Biochemist: The target is a protein disulfide oxidoreductase from Shewanella.

Target sequence: MVFSAGLDMWRGRDIPEDTLPGISGITLSGESVDIAALSSDQAVLVYFWGSWCPVCNLVSPAVDILATRYPVVTVAMNSGSDDKMVRYLKHKGYEFEVLNDSSNSIAKAWSVQLTPTIMVFKDGELKHYTTGFTSLPGMWWRMLFA

Starting binder sequence: YDEYYAQFFKLYDESYEIILKILEKNENGDDDDDDFEGFSPEEILEMFEQELEEDFEEFEFFLRENL

A model of the two together, with the target as the first chain:
């Protein structure tokens, strides 16, 4: 049961909600996002990925579909400049929101070392955490049961 | 319960469509910069099927825990 172990690990980090490093910023589309605020009454999926990540090519299209139906914010890790990422997104046809974490500061604050990584937040709390290939229904049920 | 299962399998079908599109692009071999180096079409399908089976088991567990 991978899910239960992942949830316990996040709770065991001893990070209170009001002191979390946060996931916030201006996306490449110019949208201002703050995960704690966005997740106050609804589940929000946060997807950590990179343009260099092969498995992410299987997951990102599903995230793109999910983002048309549910609140989704993504964090691009080690993927170059904003300009390079904008060209990459256009080439791939991805339309989900991207926080370009070129300095890797968001990923380090959350100890994210593997991509793809999916986190689901609700009420500012991390509810689900999983790494590796995750399917579209897999993402959906995690948001449903957040 | 039937509506939750129906939605799960609807999204399963959509995921399968994504995988088919990825395999189609890979066969064309043009612009996707070796995104799947080291993965054959059979390996990609196997990964998808294995992950979906795991997601279904977890889905059923949480459905029972929350309903």
């Amino acid at each position: 049961m991978v899910f239960s172990a992942g949830l316990d690990m996040w709770r065991g980090r001893d990070i209170p909600e009001d002191t979390l490093p946060g996931i916030s910023g201006i996306t490449l589309s110019g949208e201002s996002v703050d995960i704690a605020a966005l997740s106050s009454d609804q589940a929000v999926l946060v997807y950590f990925w990179g343009s260099w990540c092969p498995v992410c090519n299987l997951v990102s299209p599903a995230v793109d579909i999910l983002a048309t139906r549910y609140p989704v914010v993504t964090v691009a890790m080690n993927s170059g400049s904003d300009d390079k990422m904008v060209r990459y997104l256009k080439h791939k046809g991805y339309e989900f929101e991207v926080l370009n974490d070129s300095s890797n500061s968001i990923a380090k604050a959350w100890s994210v070392q593997l991509t793809p990584t999916i986190m689901v937040f609700k009420d500012g709390e991390l509810k689900h955490y999983t790494t590796g290939f995750t399917s579209l229904p897999g993402m959906w049920w995690r948001m449903l049961f957040a | 319960y039937d509506e939750y299962y129906a939605q799960f399998f609807k999204l399963y079908d959509e995921s399968y469509e994504i995988i088919l599109k990825i395999l189609e692009k890979n066969e064309n071999g043009d612009d996707d910069d070796d995104d799947f180096e080291g993965f054959s079409p059979e390996e990609i399908l196997e990964m998808f099927e294995q992950e979906l089976e795991e997601d279904f088991e977890e889905f059923e567990f949480f459905l029972r825990e929350n309903l």

Structural biologist: All structures and binding changes here are computational predictions, not measurements.

Biochemist: The first trial mutates the binder with Asp32Tyr/Phe59Tyr/Phe61Tyr. What do those residues touch?

Structural biologist: Loop residue Asp32 forms a salt bridge with target Lys92. In helix 2, Phe59 lies against target Trp140, Trp141 and Phe145, while Phe61 has no steady partner. The variant underperforms the start in silico. Tyr59 keeps its neighbours, but the salt bridge disappears; that loss, or a hydroxyl in a nonpolar patch, may be responsible.

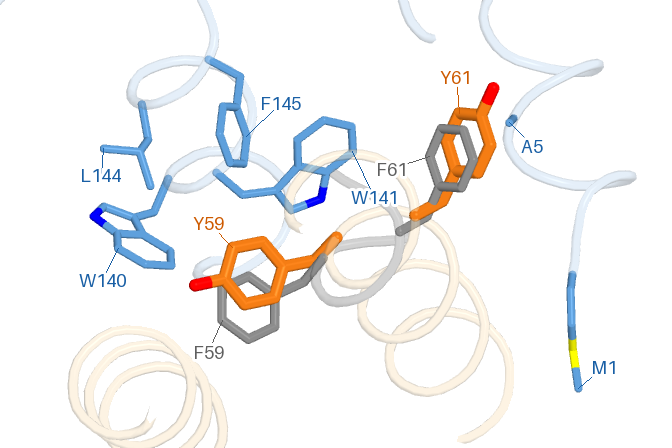
Phe59Tyr/Phe61Tyr near target Trp140, Trp141 and Phe145, with old side chains gray, new ones orange and target residues blue. Only one of the repeated predictions is pictured each time, with dashes for its possible hydrogen bonds; the text goes by what most predictions agree on, which may be fewer bonds.

Biochemist: What about Ser15Arg/Glu51Arg?

Structural biologist: Ser15, in helix 1, hydrogen-bonds to the target's Leu136 backbone, and Glu51 rests on target Phe133 and Thr134. Predicted binding is essentially unchanged. Arg15 loses its contact, while Arg51 hydrogen-bonds to target Thr130 and the Phe133 backbone but approaches the like-charged Arg142. Gains and losses may cancel.

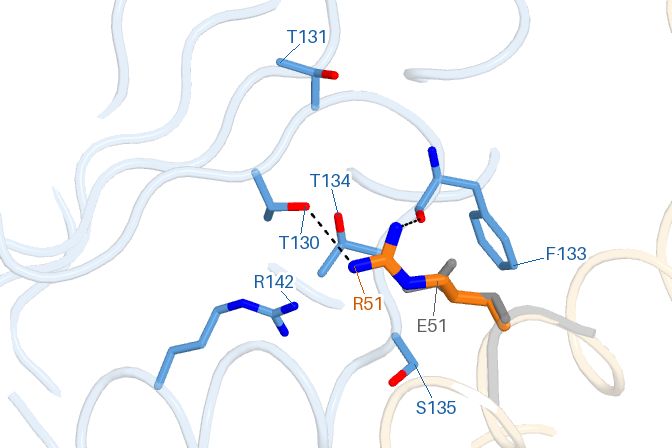
Glu51Arg beside target Thr130, Phe133 and Arg142.

Biochemist: And Ser15Asp/Glu58Gln?

Structural biologist: Ser15 has its backbone hydrogen bond; Glu58, in helix 2, touches target Trp141 and pairs with Arg142. This variant outperforms the start in silico and becomes the running best. Asp15 keeps the bond and adds packing on target Leu136. Gln58 gives up the salt bridge, touching target Ala5 and Trp141. Either mutation could supply the gain.

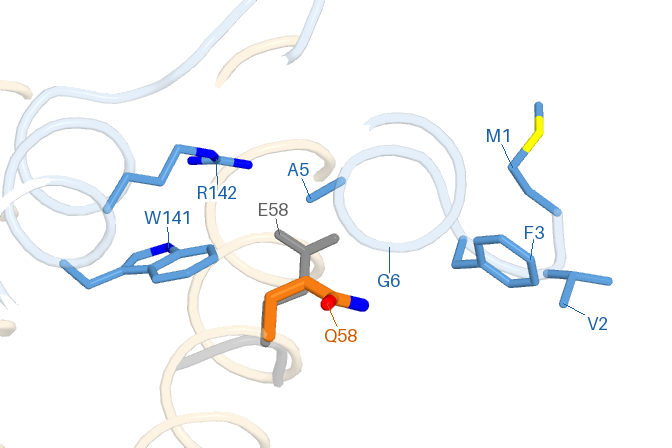
Glu58Gln near target Ala5, Trp141 and Arg142.

Biochemist: How does Phe8Val/Asp15Tyr fare?

Structural biologist: In helix 1, Phe8 covers target Pro137 and Trp140, and Asp15 holds Leu136. The pair is predicted to bind far worse. Val8 no longer reaches Pro137, and Tyr15 hydrogen-bonds to the target's Leu58 backbone instead. Its bulk may disturb the surrounding fit.

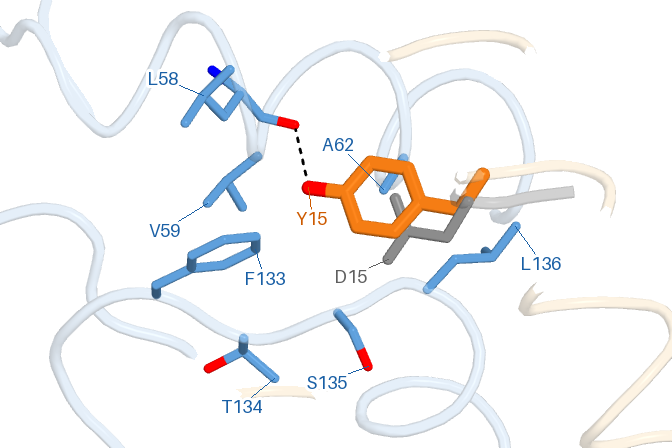
Asp15Tyr among target Leu58, Ala62, Phe133 and Leu136.

Biochemist: What happens with Gln7Asp/Phe8Leu?

Structural biologist: Both original residues contact target Trp140, with Phe8 also on Pro137. In silico, this underperforms the running best. Both replacements still touch Trp140, but Leu8 misses Pro137, suggesting that a ring spans the two better.

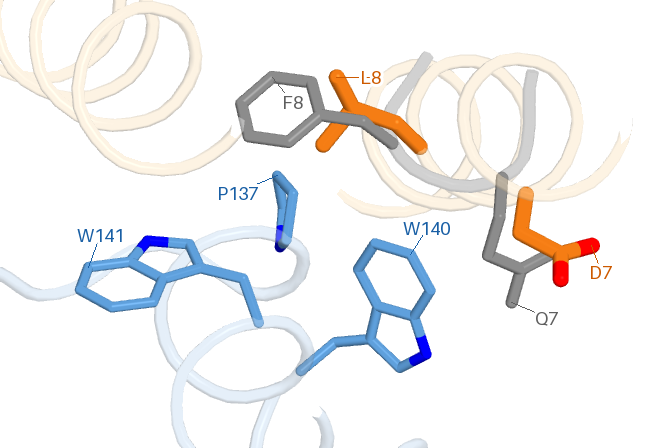
Gln7Asp/Phe8Leu beside target Pro137 and Trp140.

Biochemist: And Phe8Ile/Phe59Met?

Structural biologist: These phenylalanines share target Trp140, with Phe8 also meeting Pro137 and Phe59 meeting Trp141 and Phe145. Predicted binding is much worse. Ile8 retains only Trp140 and Met59 only Trp141. Hydrophobicity alone apparently cannot replace the broad rings.

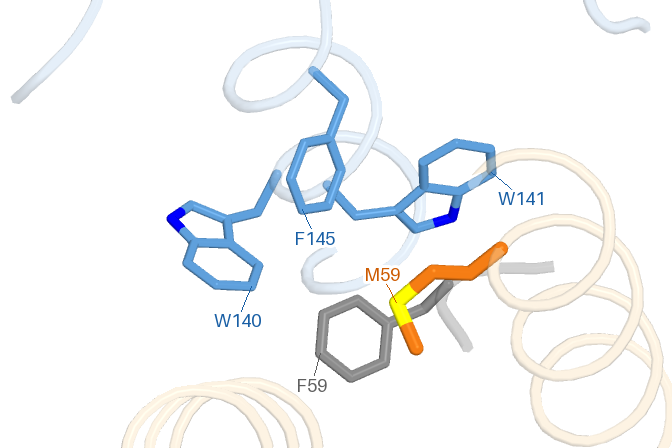
Phe59Met near target Trp140, Trp141 and Phe145.

Biochemist: What does Asp33Tyr/Glu51Asp/Phe62Asn do?

Structural biologist: Loop residue Asp33 has no stable contact. In helix 2, Glu51 touches target Phe133, and Phe62 touches target Met9, His128, Trp141 and Phe145. The trio is predicted to bind better and becomes the running best. Tyr33 stays free, and Asn62 keeps only Trp141 and Phe145. The shorter Asp51 hydrogen-bonds to both the side chain and backbone of target Ser135, a plausible but unisolated source of the gain.

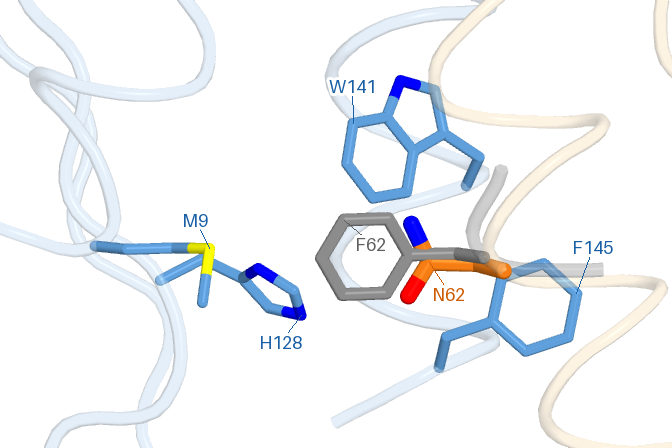
Phe62Asn near target Met9, His128, Trp141 and Phe145.

Biochemist: How about Asp34Leu/Ile44Val?

Structural biologist: Asp34 lacks a regular partner, and Ile44, in helix 2, leans on target Leu58. The variant is level with the running best in silico, so it is not kept. Leu34 finds no partner either, and Val44 still reaches Leu58, so the missing carbon seems dispensable.

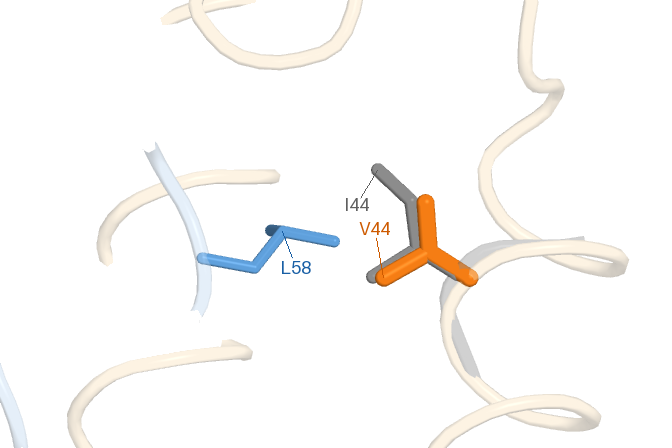
Ile44Val against target Leu58.

Biochemist: And Asp15Gln/Gln58Glu?

Structural biologist: Asp15 bonds to target Leu136, and Gln58 rests on target Trp141. The model predicts worse binding. Yet Gln15 keeps the hydrogen bond, and Glu58 restores the salt bridge to target Arg142. Binder Ile18 and Ile22 lose packing on target Ala62 and Leu58, so the longer Gln15 may shift helix 1.

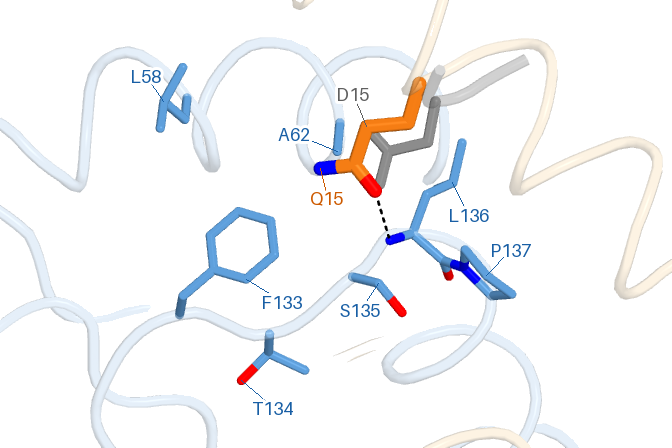
Asp15Gln near target Ala62, Ser135 and Leu136.

Biochemist: What comes of Phe8Ala/Glu14His/Asp15Thr?

Structural biologist: Phe8 spans target Pro137 and Trp140, Glu14 pairs with target Arg69, and Asp15 bonds to Leu136. This underperforms heavily in silico. Ala8 loses Pro137, His14 loses the salt bridge, and Thr15 trades its hydrogen bond for contact with Pro137. Helix 1 probably gives up too much at once.

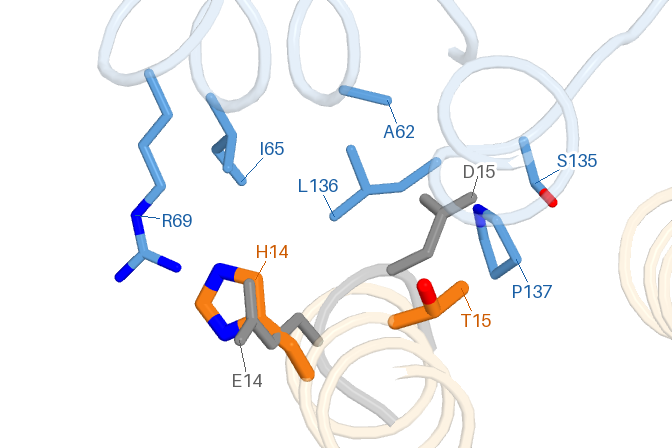
Glu14His/Asp15Thr near target Arg69, Leu136 and Pro137.

Biochemist: And Glu14Ser/Asp31Met?

Structural biologist: Glu14 has that salt bridge, and loop residue Asp31 grazes target His91. Binding is predicted to stay about the same, and neither mutation is kept. Ser14 only brushes target Leu136, and Met31 has no lasting contact. The Arg69 bridge therefore seems to contribute little.

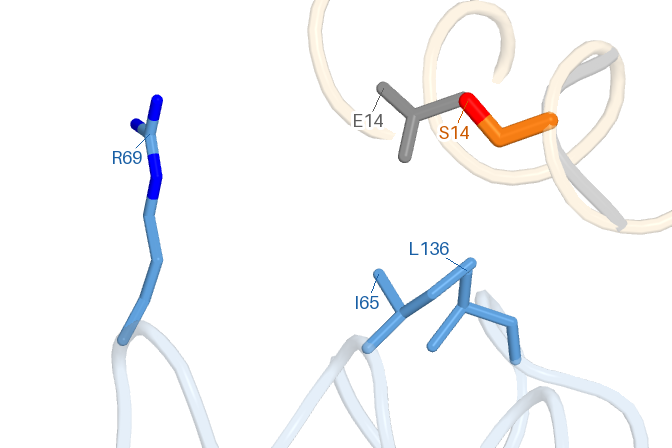
Glu14Ser near target Ile65, Arg69 and Leu136.

Biochemist: How does Asp15Gly/Glu57Tyr/Phe59Tyr compare?

Structural biologist: Asp15 holds target Leu136, Glu57 has no steady partner, and Phe59 meets the target's aromatic cluster. The variant is predicted to bind much worse. Tyr57 gains no contact and Tyr59 keeps its own, but Gly15 loses the hydrogen bond. Glycine may also destabilize helix 1.

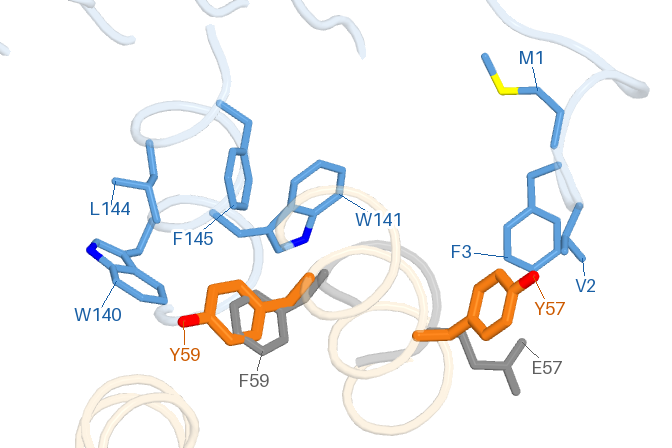
Glu57Tyr/Phe59Tyr near target Trp140, Trp141 and Phe145.

Biochemist: What about Phe39Tyr/Phe59His?

Structural biologist: Loop residue Phe39 sits on target Pro54 and Val55, and Phe59 on target Trp140, Trp141 and Phe145. In silico, the pair underperforms by a wide margin. Tyr39 keeps both partners, whereas His59 retains only Trp140. A smaller, polar ring probably suits that cluster poorly.

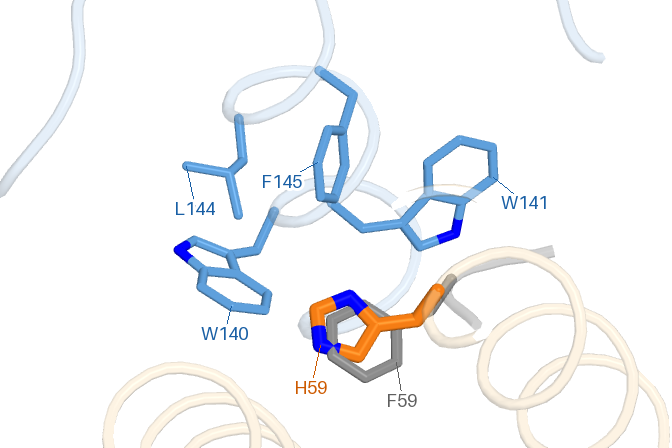
Phe59His beside target Trp140, Trp141 and Phe145.

Biochemist: And Gln58Glu/Leu63Met/Asn66Leu?

Structural biologist: Gln58 touches target Trp141, while Leu63 and Asn66, at the end of helix 2, touch target Phe145. Worse binding is predicted. Those contacts survive and Glu58 regains target Arg142, although binder Asp55 loses a hydrogen bond to Trp141. The contacts offer no clear explanation, but again that salt bridge accompanies no gain.

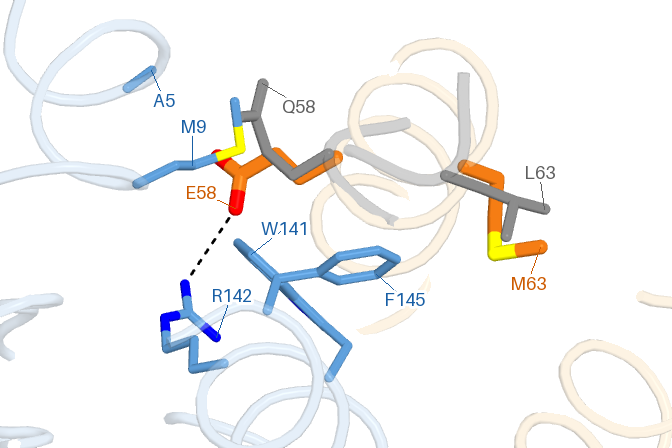
Gln58Glu/Leu63Met near target Trp141, Arg142 and Phe145.

Biochemist: What follows from Phe8Glu/Phe36Leu?

Structural biologist: Phe8 covers target Pro137 and Trp140; loop residue Phe36 covers target Asn57 and Leu58. The combination underperforms in silico. Glu8 loses Pro137 and Leu36 loses Asn57, so reduced packing at either site could be the cause.

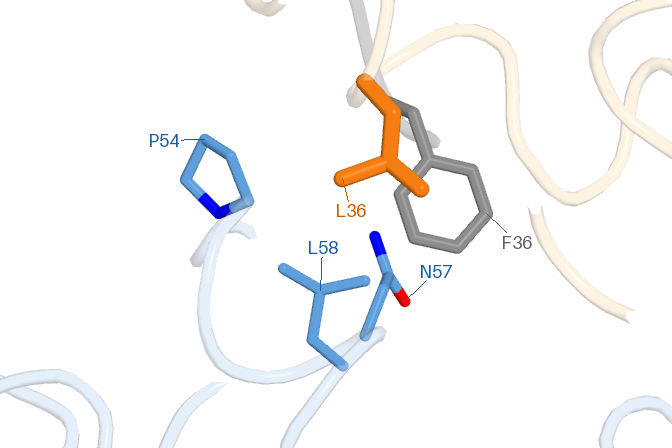
Phe36Leu near target Pro54, Asn57 and Leu58.

Biochemist: And Tyr4Leu/Phe48Leu?

Structural biologist: Tyr4, in helix 1, contacts target Leu144, and Phe48, in helix 2, contacts target Phe133. This is predicted to bind worse. Both leucines keep those partners, and Leu4 adds target Trp140, so the contacts do not explain the drop.

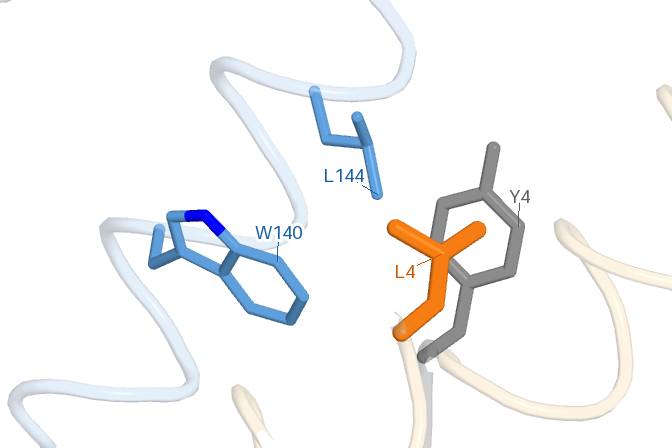
Tyr4Leu beside target Trp140 and Leu144.

Biochemist: How does Phe39Trp/Phe48Ile/Asp51Ile do?

Structural biologist: Phe39 rests on target Pro54 and Val55, Phe48 on target Phe133, and Asp51 bonds to target Ser135. The variant matches the running best in silico and is not kept. Trp39 loses its contacts, and both isoleucines touch only Phe133. Nonpolar packing might offset the lost hydrogen bonds, which are apparently not essential.

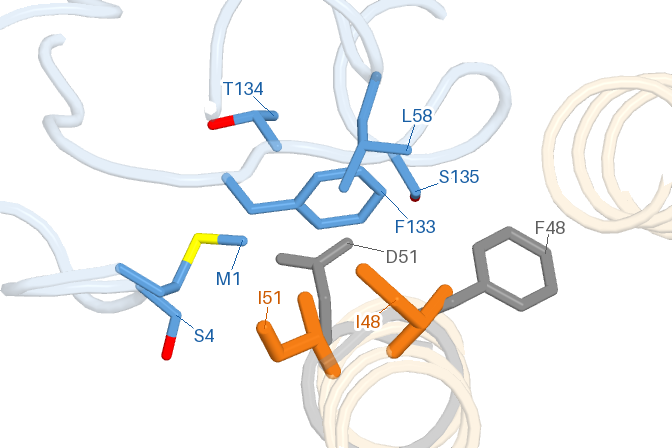
Phe48Ile/Asp51Ile near target Phe133, Thr134 and Ser135.

Biochemist: And Tyr1Ser/Asp55Ser?

Structural biologist: Tyr1 has no steady contact. Asp55, in helix 2, hydrogen-bonds to target Ser135 and Trp141, touches Gly138 and pairs with Arg142. The variant is predicted to bind far better and becomes the running best. Ser1 stays free, and Ser55 only skims target Ser135, Pro137, Gly138 and Trp141; binder Phe59 also loses Trp141 and Phe145. The contacts do not account for the gain. Perhaps burying Asp55's charge costs more than its bonds repay, though neither mutation is tested alone.

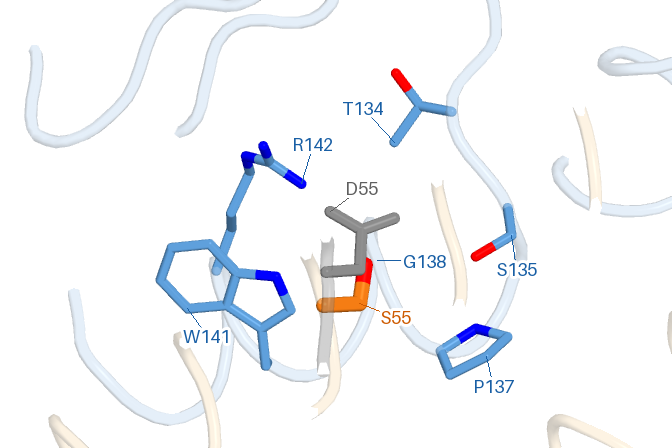
Asp55Ser near target Ser135, Gly138, Trp141 and Arg142.

Biochemist: Which design is best overall?

Structural biologist: That one, carrying Tyr1Ser/Ser15Asp/Asp33Tyr/Glu51Asp/Asp55Ser/Glu58Gln/Phe62Asn. It greatly outperforms the start in silico, and its interface is predicted with confidence.

Final binder sequence: SDEYYAQFFKLYDEDYEIILKILEKNENGDDDYDDFEGFSPEEILEMFEQDLEESFEQFEFNLRENL

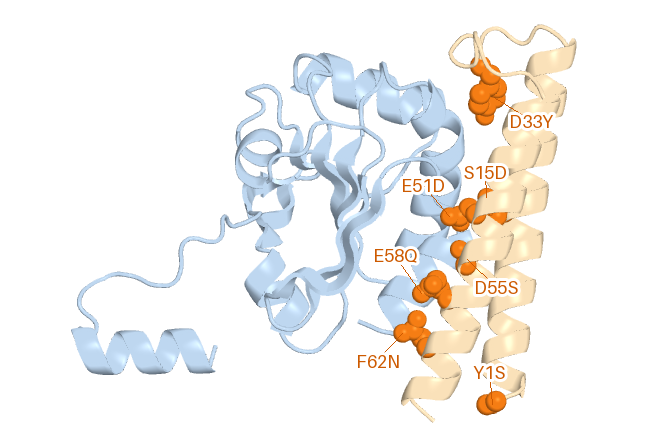
The final complex, with the target pale blue, the binder pale orange and side chains that differ from the start as orange spheres.

Biochemist: What does this target want from a binder?

Structural biologist: The predictions favor nonpolar coverage of two regions. Binder Tyr4, Phe8, Leu11 and Phe59 cover the target surface around Pro137 and Trp140. Binder Ile18, Ile22, Phe36, Phe39, Ile44, Met47 and Phe48 cover the surface from target Pro54 to Ile65, along with Phe133.

They also favor short polar side chains along the target's 133–138 stretch: aspartate at binder positions 15 and 51 and serine at 55, with neutral amides farther along at 58 and 62. Salt bridges to target Arg69 and Arg142 appear dispensable.

Avoid replacing binder Phe8 or Phe59, since every variant doing so is predicted to bind worse, and be wary of tyrosine or glycine at 15. Because the mutations always come in groups, each single-position preference remains an inference.